Side-chain replacements in a nanobody against a FeoA domain protein

The target was a FeoA domain-containing protein from Simiduia: MTLDQLKIRQTARVVAINSNSQVLQSQCAQLGIAPGAPIEVMHKALGRGPMQAKVQGALYAIRPEDAANIEVALA

The starting nanobody, numbered sequentially rather than by an antibody scheme, was: QVQLQESGGGLVQAGGSLKLSCTASGLTSSITYLGWFRQIARKKREFVASIFIPGGNTNYLDSVKGRFIISRDDAKNTLYLQMNSLKPEDTAVYYCAASNLFLLPDSEEDYNYWGQGTQVTVSS

Predicted starting complex, target first:
Amino acid sequence: MTLDQLKIRQTARVVAINSNSQVLQSQCAQLGIAPGAPIEVMHKALGRGPMQAKVQGALYAIRPEDAANIEVALA
Amino acid sequence: QVQLQESGGGLVQAGGSLKLSCTASGLTSSITYLGWFRQIARKKREFVASIFIPGGNTNYLDSVKGRFIISRDDAKNTLYLQMNSLKPEDTAVYYCAASNLFLLPDSEEDYNYWGQGTQVTVSS
């Protein structure tokens, strides 16, 4: 499943970054969004606005289209 | 509390150079990008440049590529915009901004924190 499909209160671990974009791959790694990393969805906007995800204590805004490139597995 | 303060604006001749500074305080680990915007009259603020904080990757408005250079001094918590080969259409109020958006914030709505602005005027 992908990060945009994760529900509020569900915990998951990152499996893969499924994108040909080297920028997305590199920035994910630099923010600690890498295979095995725990990730939590803290807030999801109604509609298609950015969602809020917590990674290693930092809270990031992520657009749904970018979250769809982050494969996760429920813990 | 995130606070941003621009300086270095002024009057410059076309073809000249100017370097803007933005001092930042209260930046949290959630801030992923710092950037520069500009505003002409009552229009929306236009994206100029951004820098990704952990990795330093930069992005630019097409019309400023090769002329403007965004950079950061981590030790001083200061963001810079080196503006070269200035044109009259670069005349604007320039704003420093910060975002927690994970990837490529390039519009006014993508930035959470803003400075007060500094005027840049390029005469022909």
């Amino acid at each position: 499943m992908t990060l945009d499909q994760l529900k509020i209160r569900q915990t998951a671990r990152v499996v893969a970054i499924n994108s040909n974009s080297q920028v997305l791959q590199s920035q994910c790694a630099q923010l600690g969004i890498a295979p095995g990393a725990p990730i939590e969805v803290m807030h999801k906007a109604l509609g298609r606005g950015p969602m809020q995800a917590k990674v290693q204590g930092a809270l990031y805004a992520i657009r749904p289209e970018d979250a769809a490139n982050i494969e996760v597995a429920l813990a | 509390q995130v606070q941003l303060q621009e300086s270095g604006g002024g009057l410059v001749q076309a073809g000249g150079s100017l370097k803007l500074s933005c001092t930042a305080s209260g930046l949290t680990s959630s801030i992923t990008y710092l950037g520069w915007f500009r505003q002409i009259a009552r229009k929306k603020r236009e994206f100029v440049a951004s820098i990704f904080i952990p990795g330093g990757n930069t992005n630019y408005l097409d019309s400023v590529k090769g002329r403007f250079i965004i950079s950061r001094d981590d030790a001083k918590n200061t963001l810079y915009l080196q503006m070269n080969s200035l044109k009259p259409e670069d005349t604007a109020v320039y704003y420093c901004a910060a975002s927690n958006l994970f990837l490529l914030p390039d519009s006014e709505e993508d930035y959470n924190y803003w400075g007060q602005g500094t005027q840049v005027t390029v005469s022909s």

All structures and binding effects here are computed estimates that only experiments could confirm.

We began by changing Ser29 to Ala, Thr32 to Ala and Tyr33 to Leu in the nanobody's CDR1. Ser29 grazed the target, Thr32 packed against target Leu31 and Tyr60, and Tyr33 hydrogen-bonded to target Gln27. The bottom line was much poorer predicted binding. No reliable complex emerged, perhaps because packing and a hydrogen bond were removed together.

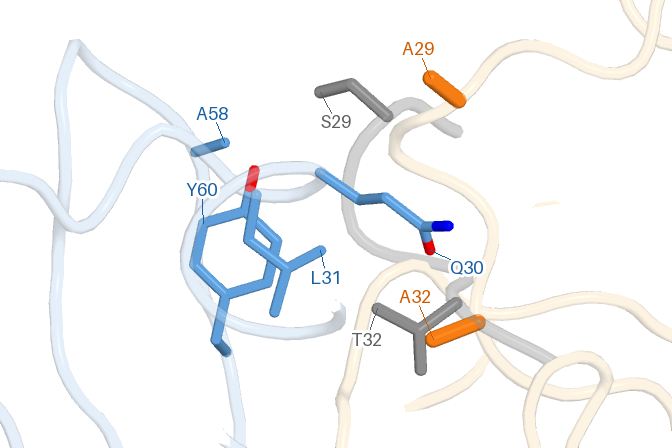
Thr32 to Ala and Ser29 to Ala near target Gln30, Leu31, Ala58 and Tyr60, with old side chains gray, new ones orange and target residues blue. In every panel, a dashed line is a polar contact in that particular model; the description keeps to bonds found in a majority of the models.

Next came Gly55 to Ser in CDR2 and Leu101 to Phe in CDR3. Gly55 brushed target Gln30, while Leu101 lay against target Pro50, Ala61 and Arg63. Predicted recognition was far better, and this mutant became the working design. Ser55 made a backbone hydrogen bond with Gln30, and Phe101 kept the leucine's partners, possibly covering them more fully. Either replacement could have been responsible.

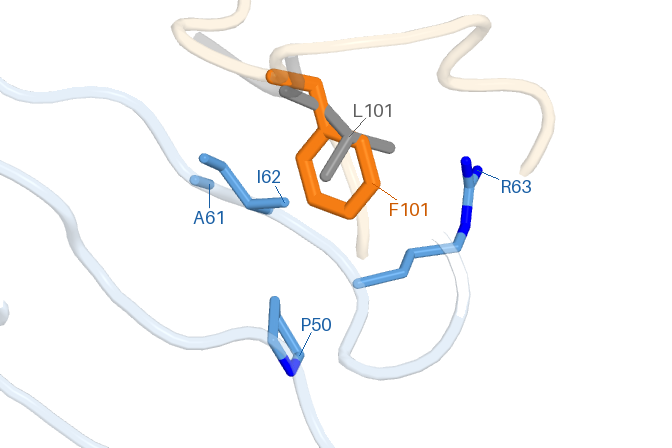
Leu101 to Phe beside target Pro50, Ala61, Ile62 and Arg63.

In CDR3 we then tried Asn100 to Gly, Phe101 to Gly and Asp110 to Asn. Asn100 hydrogen-bonded to target Gln52 and the backbone of Leu59 and Ala61, Phe101 covered the Pro50 patch, and Asp110 formed a salt bridge with target Arg63. This mutant was predicted to be a far weaker binder than the working design. It found no convincing placement, plausibly because it gave up two side chains and a charge while loosening the loop.

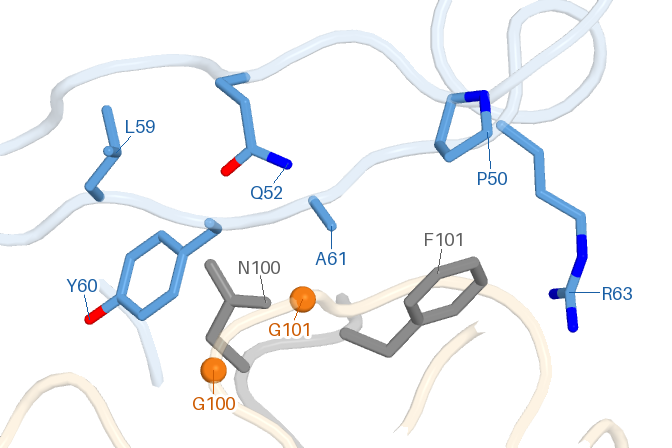
Asn100 to Gly and Phe101 to Gly, laid onto the earlier pose, near target Pro50, Gln52, Tyr60 and Arg63.

Another mutant combined Ser30 to Gly, Ser55 to Gly and Leu103 to Gly. The serines bonded to target Leu59 and Gln30, respectively, while Leu103 rested on target Gln27 and made a backbone hydrogen bond with Arg63. The upshot was much poorer computed binding. All three bonds disappeared and nearby packing thinned, which Gly103's new backbone bond with Gln27 apparently could not offset.

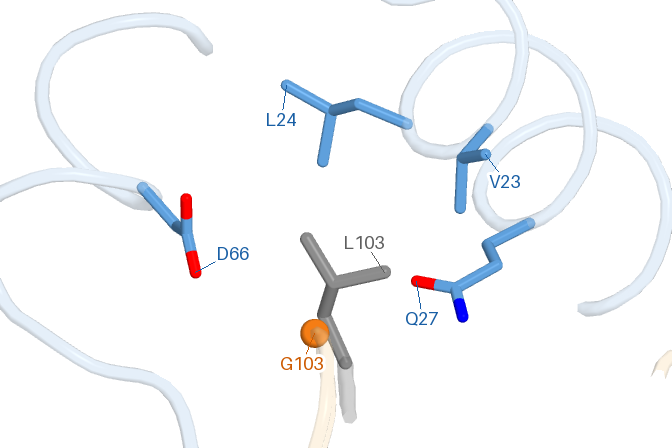
Leu103 to Gly near target Val23, Leu24, Gln27 and Asp66.

We turned to Phe52 to Leu, in CDR2, together with Phe101 to Leu. Phe52 lay on the target helix at Gln27, Gln30 and Leu31, and Phe101 on Pro50, Ala61 and Arg63. Modelled recognition was far poorer. Leu52 reached only Gln27, while Leu101 kept the same partners. Leucine may have covered either surface less well, but the effects could not be separated.

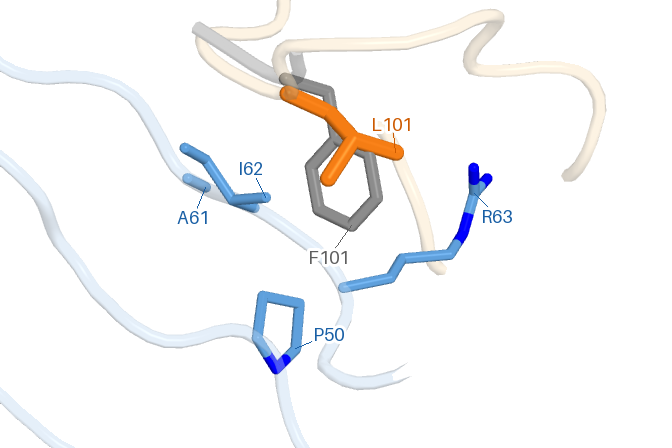
Phe101 to Leu beside target Pro50, Ala61, Ile62 and Arg63.

Then came Ser55 to Trp, Phe102 to His and Leu103 to Phe. Ser55 bonded with target Gln30, and Leu103 touched target Gln27 and Arg63. Phe102 occupied a largely hydrophobic pocket lined by target Leu24, Cys28, Leu31, Ile33 and Ile62. The mutant was expected to bind far more weakly than the working design. No dependable complex formed, and either added bulk or a polar ring in the pocket could explain that.

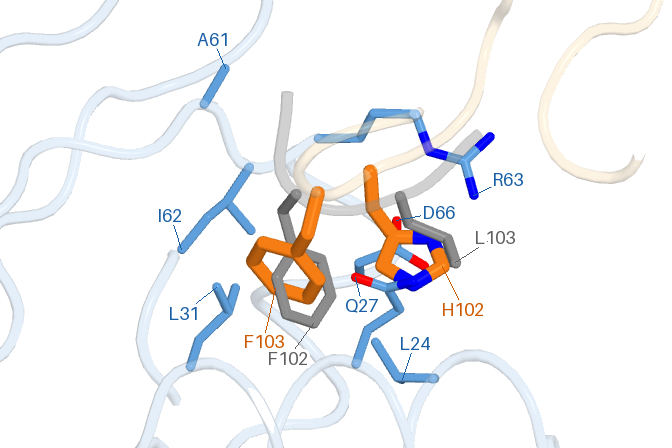
Phe102 to His and Leu103 to Phe among target Leu24, Gln27, Leu31, Ile62 and Asp66.

We next made Phe52 to Asn alone, removing the ring that lay on target Gln27, Gln30 and Leu31. The result was improved predicted binding, and this became the working design. Asn52 hydrogen-bonded to Gln27, while the nanobody's Tyr33 lost its own bond there, and Leu103 gained packing on target Val23 and Leu24. An amide may have offered this partly polar helix face something leucine could not.

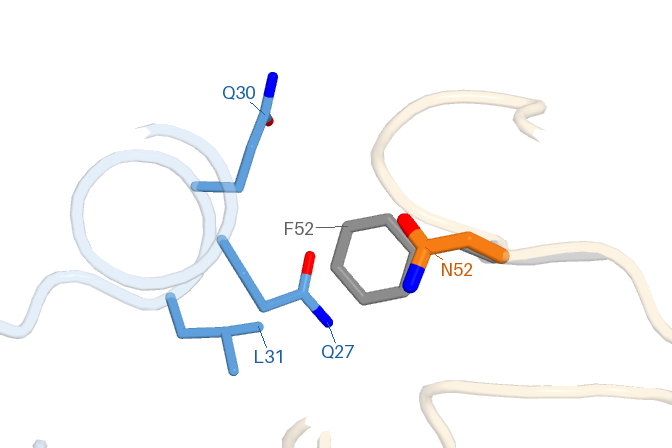
Phe52 to Asn beside target Gln27, Gln30 and Leu31.

Leu104 to Pro altered a CDR3 residue whose backbone hydrogen-bonded with target Arg63. Predicted recognition was poorer. Pro104 packed on target Val23, but both it and neighboring Leu103 lost their bonds with Arg63. Proline restricts the backbone and lacks an amide hydrogen, so it probably disturbed this stretch of loop.

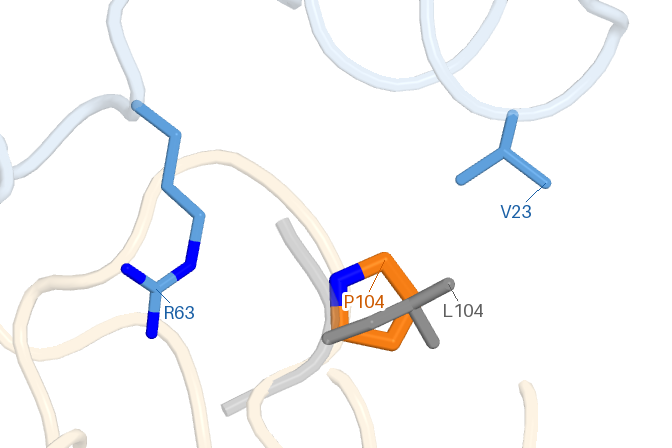
Leu104 to Pro near target Val23 and Arg63.

Asp110 to His replaced the salt-bridge partner of target Arg63. This mutant was a weaker binder than the working design in the prediction. His110 hardly reached the arginine, and a mostly neutral ring presumably could not stand in for a negative charge.

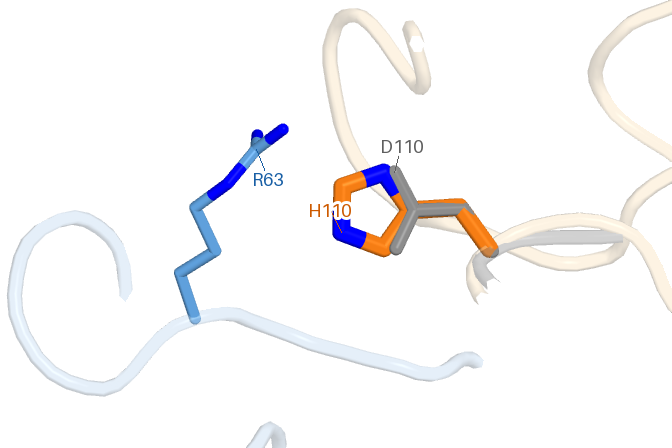
Asp110 to His beside target Arg63.

Back in CDR1, Ser30 to Gln lengthened a side chain that hydrogen-bonded to the backbone of target Leu59. On balance, predicted binding was essentially unaffected, so we kept serine. The glutamine preserved the bond and added packing on target Ala58 and Leu59, suggesting that the bond mattered more than side-chain length.

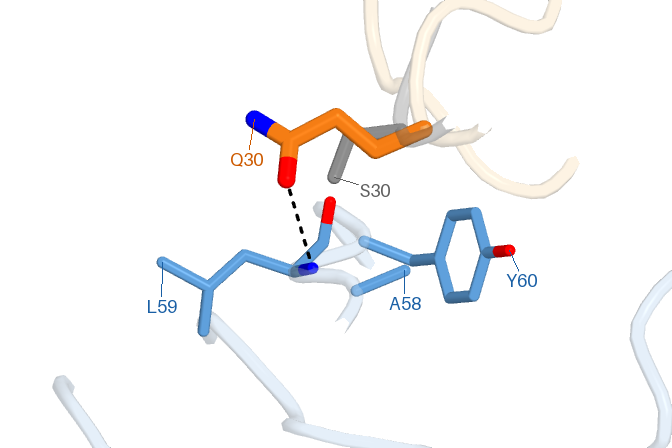
Ser30 to Gln beside target Ala58, Leu59 and Tyr60.

We then combined Phe102 to Trp, Leu104 to Val and Asp106 to His. Phe102 filled the target's pocket, Leu104 made its backbone bond with target Arg63, and Asp106 skimmed that arginine. Computed recognition was far poorer. Yet Val104 kept the bond, His106 added another to Arg63, and Trp102 reached target Ile39, Val55 and Ile70, leaving Leu24 and Leu31. The contacts gave no clear explanation, though tryptophan may have strained the pocket.

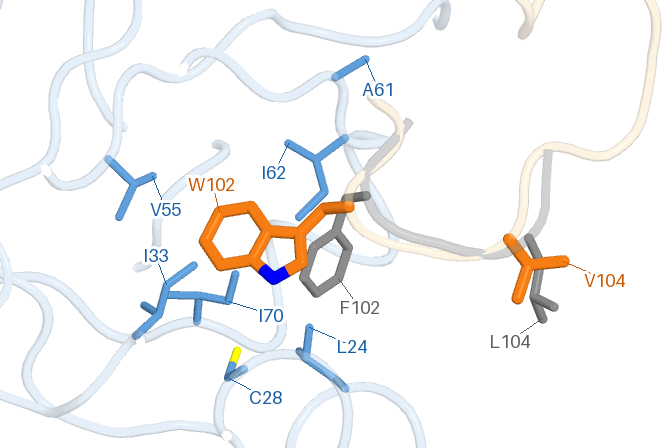
Phe102 to Trp and Leu104 to Val near target Leu24, Cys28, Ile33, Val55, Ile62 and Ile70.

Pro54 to Met changed a CDR2 residue resting on target Gln30. The mutant was predicted to bind about as well as the working design, and proline stayed. Met54 rested on the same glutamine, so the longer side chain seemed to add little.

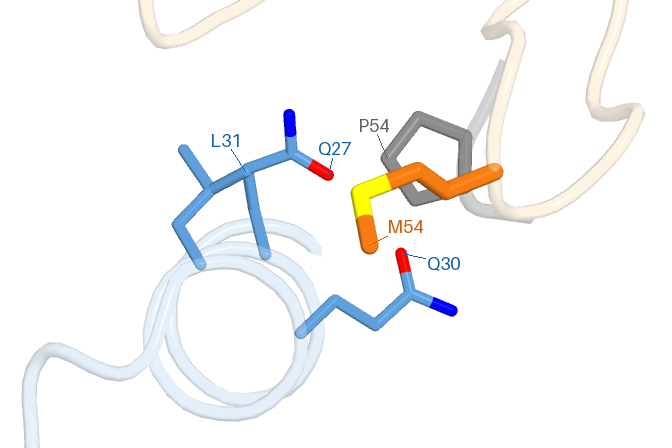
Pro54 to Met near target Gln27, Gln30 and Leu31.

Pro105 to Phe and Asp106 to Tyr replaced two CDR3 residues with only glancing contact to target Arg63. The net effect was much poorer predicted binding, with no trustworthy complex. Those light contacts hardly explained it, but the original residues may have supported the loop's shape.

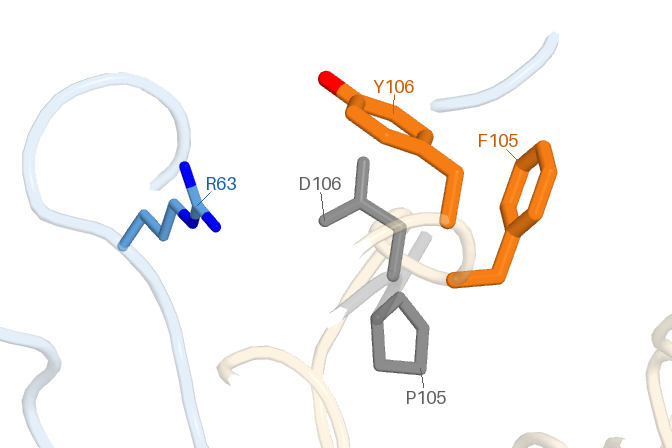
Pro105 to Phe and Asp106 to Tyr near target Arg63.

Next were Pro54 to Leu, Leu103 to Asn and Asp110 to Lys. Pro54 touched target Gln30, Leu103 packed on target Val23, Leu24 and Gln27, and Asp110 paired with target Arg63. Modelled recognition was far poorer, and no credible pose was found. Lysine facing arginine probably turned attraction into repulsion, although the other replacements may have contributed.

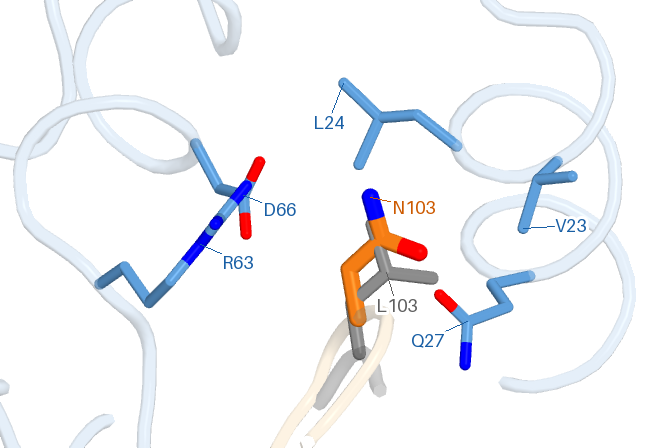
Leu103 to Asn among target Val23, Leu24, Gln27, Arg63 and Asp66.

Phe102 to His, now on its own, swapped the ring held among target Leu24, Cys28, Leu31, Ile33 and Ile62. This was predicted to be a far weaker binder than the working design. It had no reliable placement, likely because burying histidine's polar nitrogens in such an oily pocket was costly.

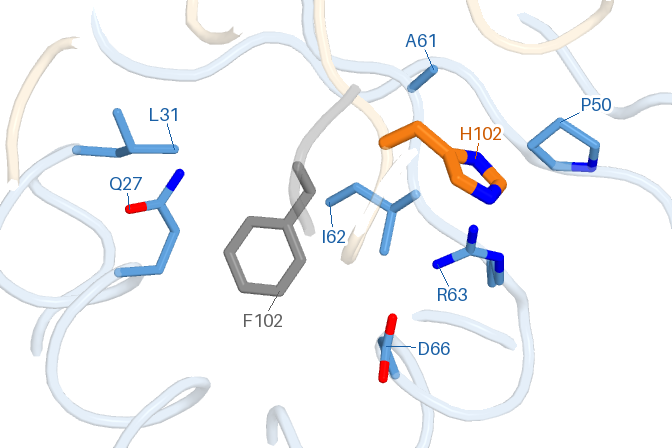
Phe102 to His, laid onto the earlier pose, near target Gln27, Leu31, Ile62 and Asp66.

We also made Asn52 to Phe, Phe102 to Ile and Leu103 to Thr. Asn52 bonded to target Gln27, Phe102 filled the pocket, and Leu103 leaned on target Val23, Leu24 and Gln27. The bottom line was improved predicted binding, making this the working design. Phe52 packed on Gln27 and Leu31, and the nanobody's Tyr33 regained its bond to Gln27. Ile102 touched target Leu31, Tyr60 and Ile62, while Thr103 hydrogen-bonded to target Arg63 and Asp66. A compact hydrophobic residue beside a hydroxyl may have suited the pocket and its charged rim, but no replacement could be credited alone.

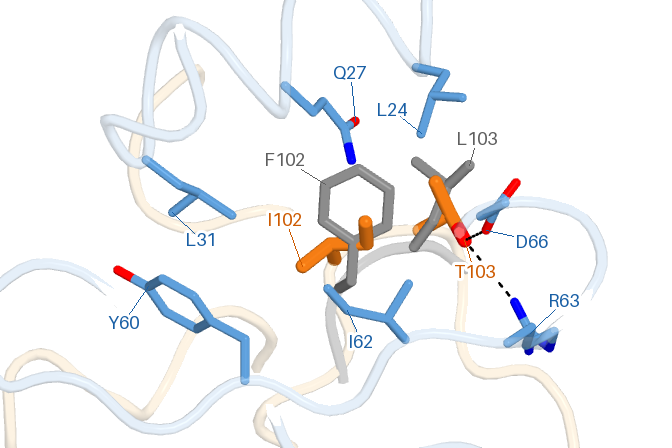
Phe102 to Ile and Leu103 to Thr among target Leu24, Gln27, Leu31, Tyr60, Ile62, Arg63 and Asp66.

That mutant was the best overall, with far better predicted binding than the start and a confidently modelled interface. It carried Gly55 to Ser, Leu101 to Phe, Phe102 to Ile and Leu103 to Thr, with position 52 back at phenylalanine.

Its sequence was: QVQLQESGGGLVQAGGSLKLSCTASGLTSSITYLGWFRQIARKKREFVASIFIPSGNTNYLDSVKGRFIISRDDAKNTLYLQMNSLKPEDTAVYYCAASNFITLPDSEEDYNYWGQGTQVTVSS

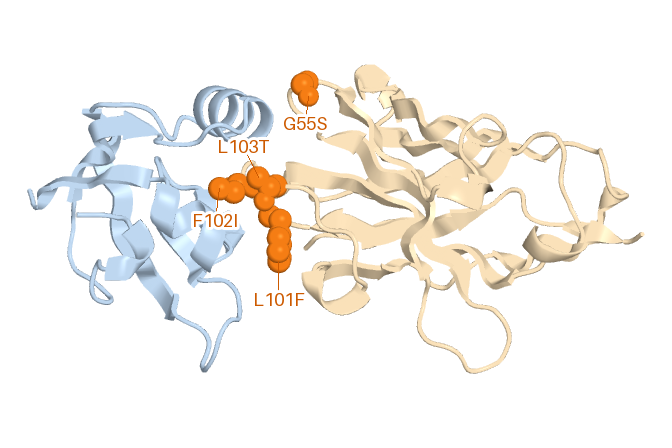
The final complex, with the target pale blue, the nanobody pale orange and side chains that differ from the start as orange spheres.

So what did this target want? The predictions favored an interface carried by CDR3, with Asn100 bonding along the target's Leu59 to Ala61 strand, Phe101 over target Pro50, and hydrophobic Ile or Phe at 102 against target Leu31 and Ile62. At the charged rim they favored Thr103, in the company of Ile102, a backbone at 104 free to bond with target Arg63, and acidic Asp110 opposite that arginine.

Around this core, the favored designs had Ser or Gln at nanobody position 30, Thr32, Tyr33 and Ser55, and accepted Pro or Met at 54. Position 52 took Asn or Phe, depending on its companions. The clearest things to avoid were histidine at 102, proline at 104 and loss of the charge at 110. With less certainty, since they came in combinations, the predictions also disfavored glycines at contact positions, tryptophan at 102 and aromatic rings at 105 and 106.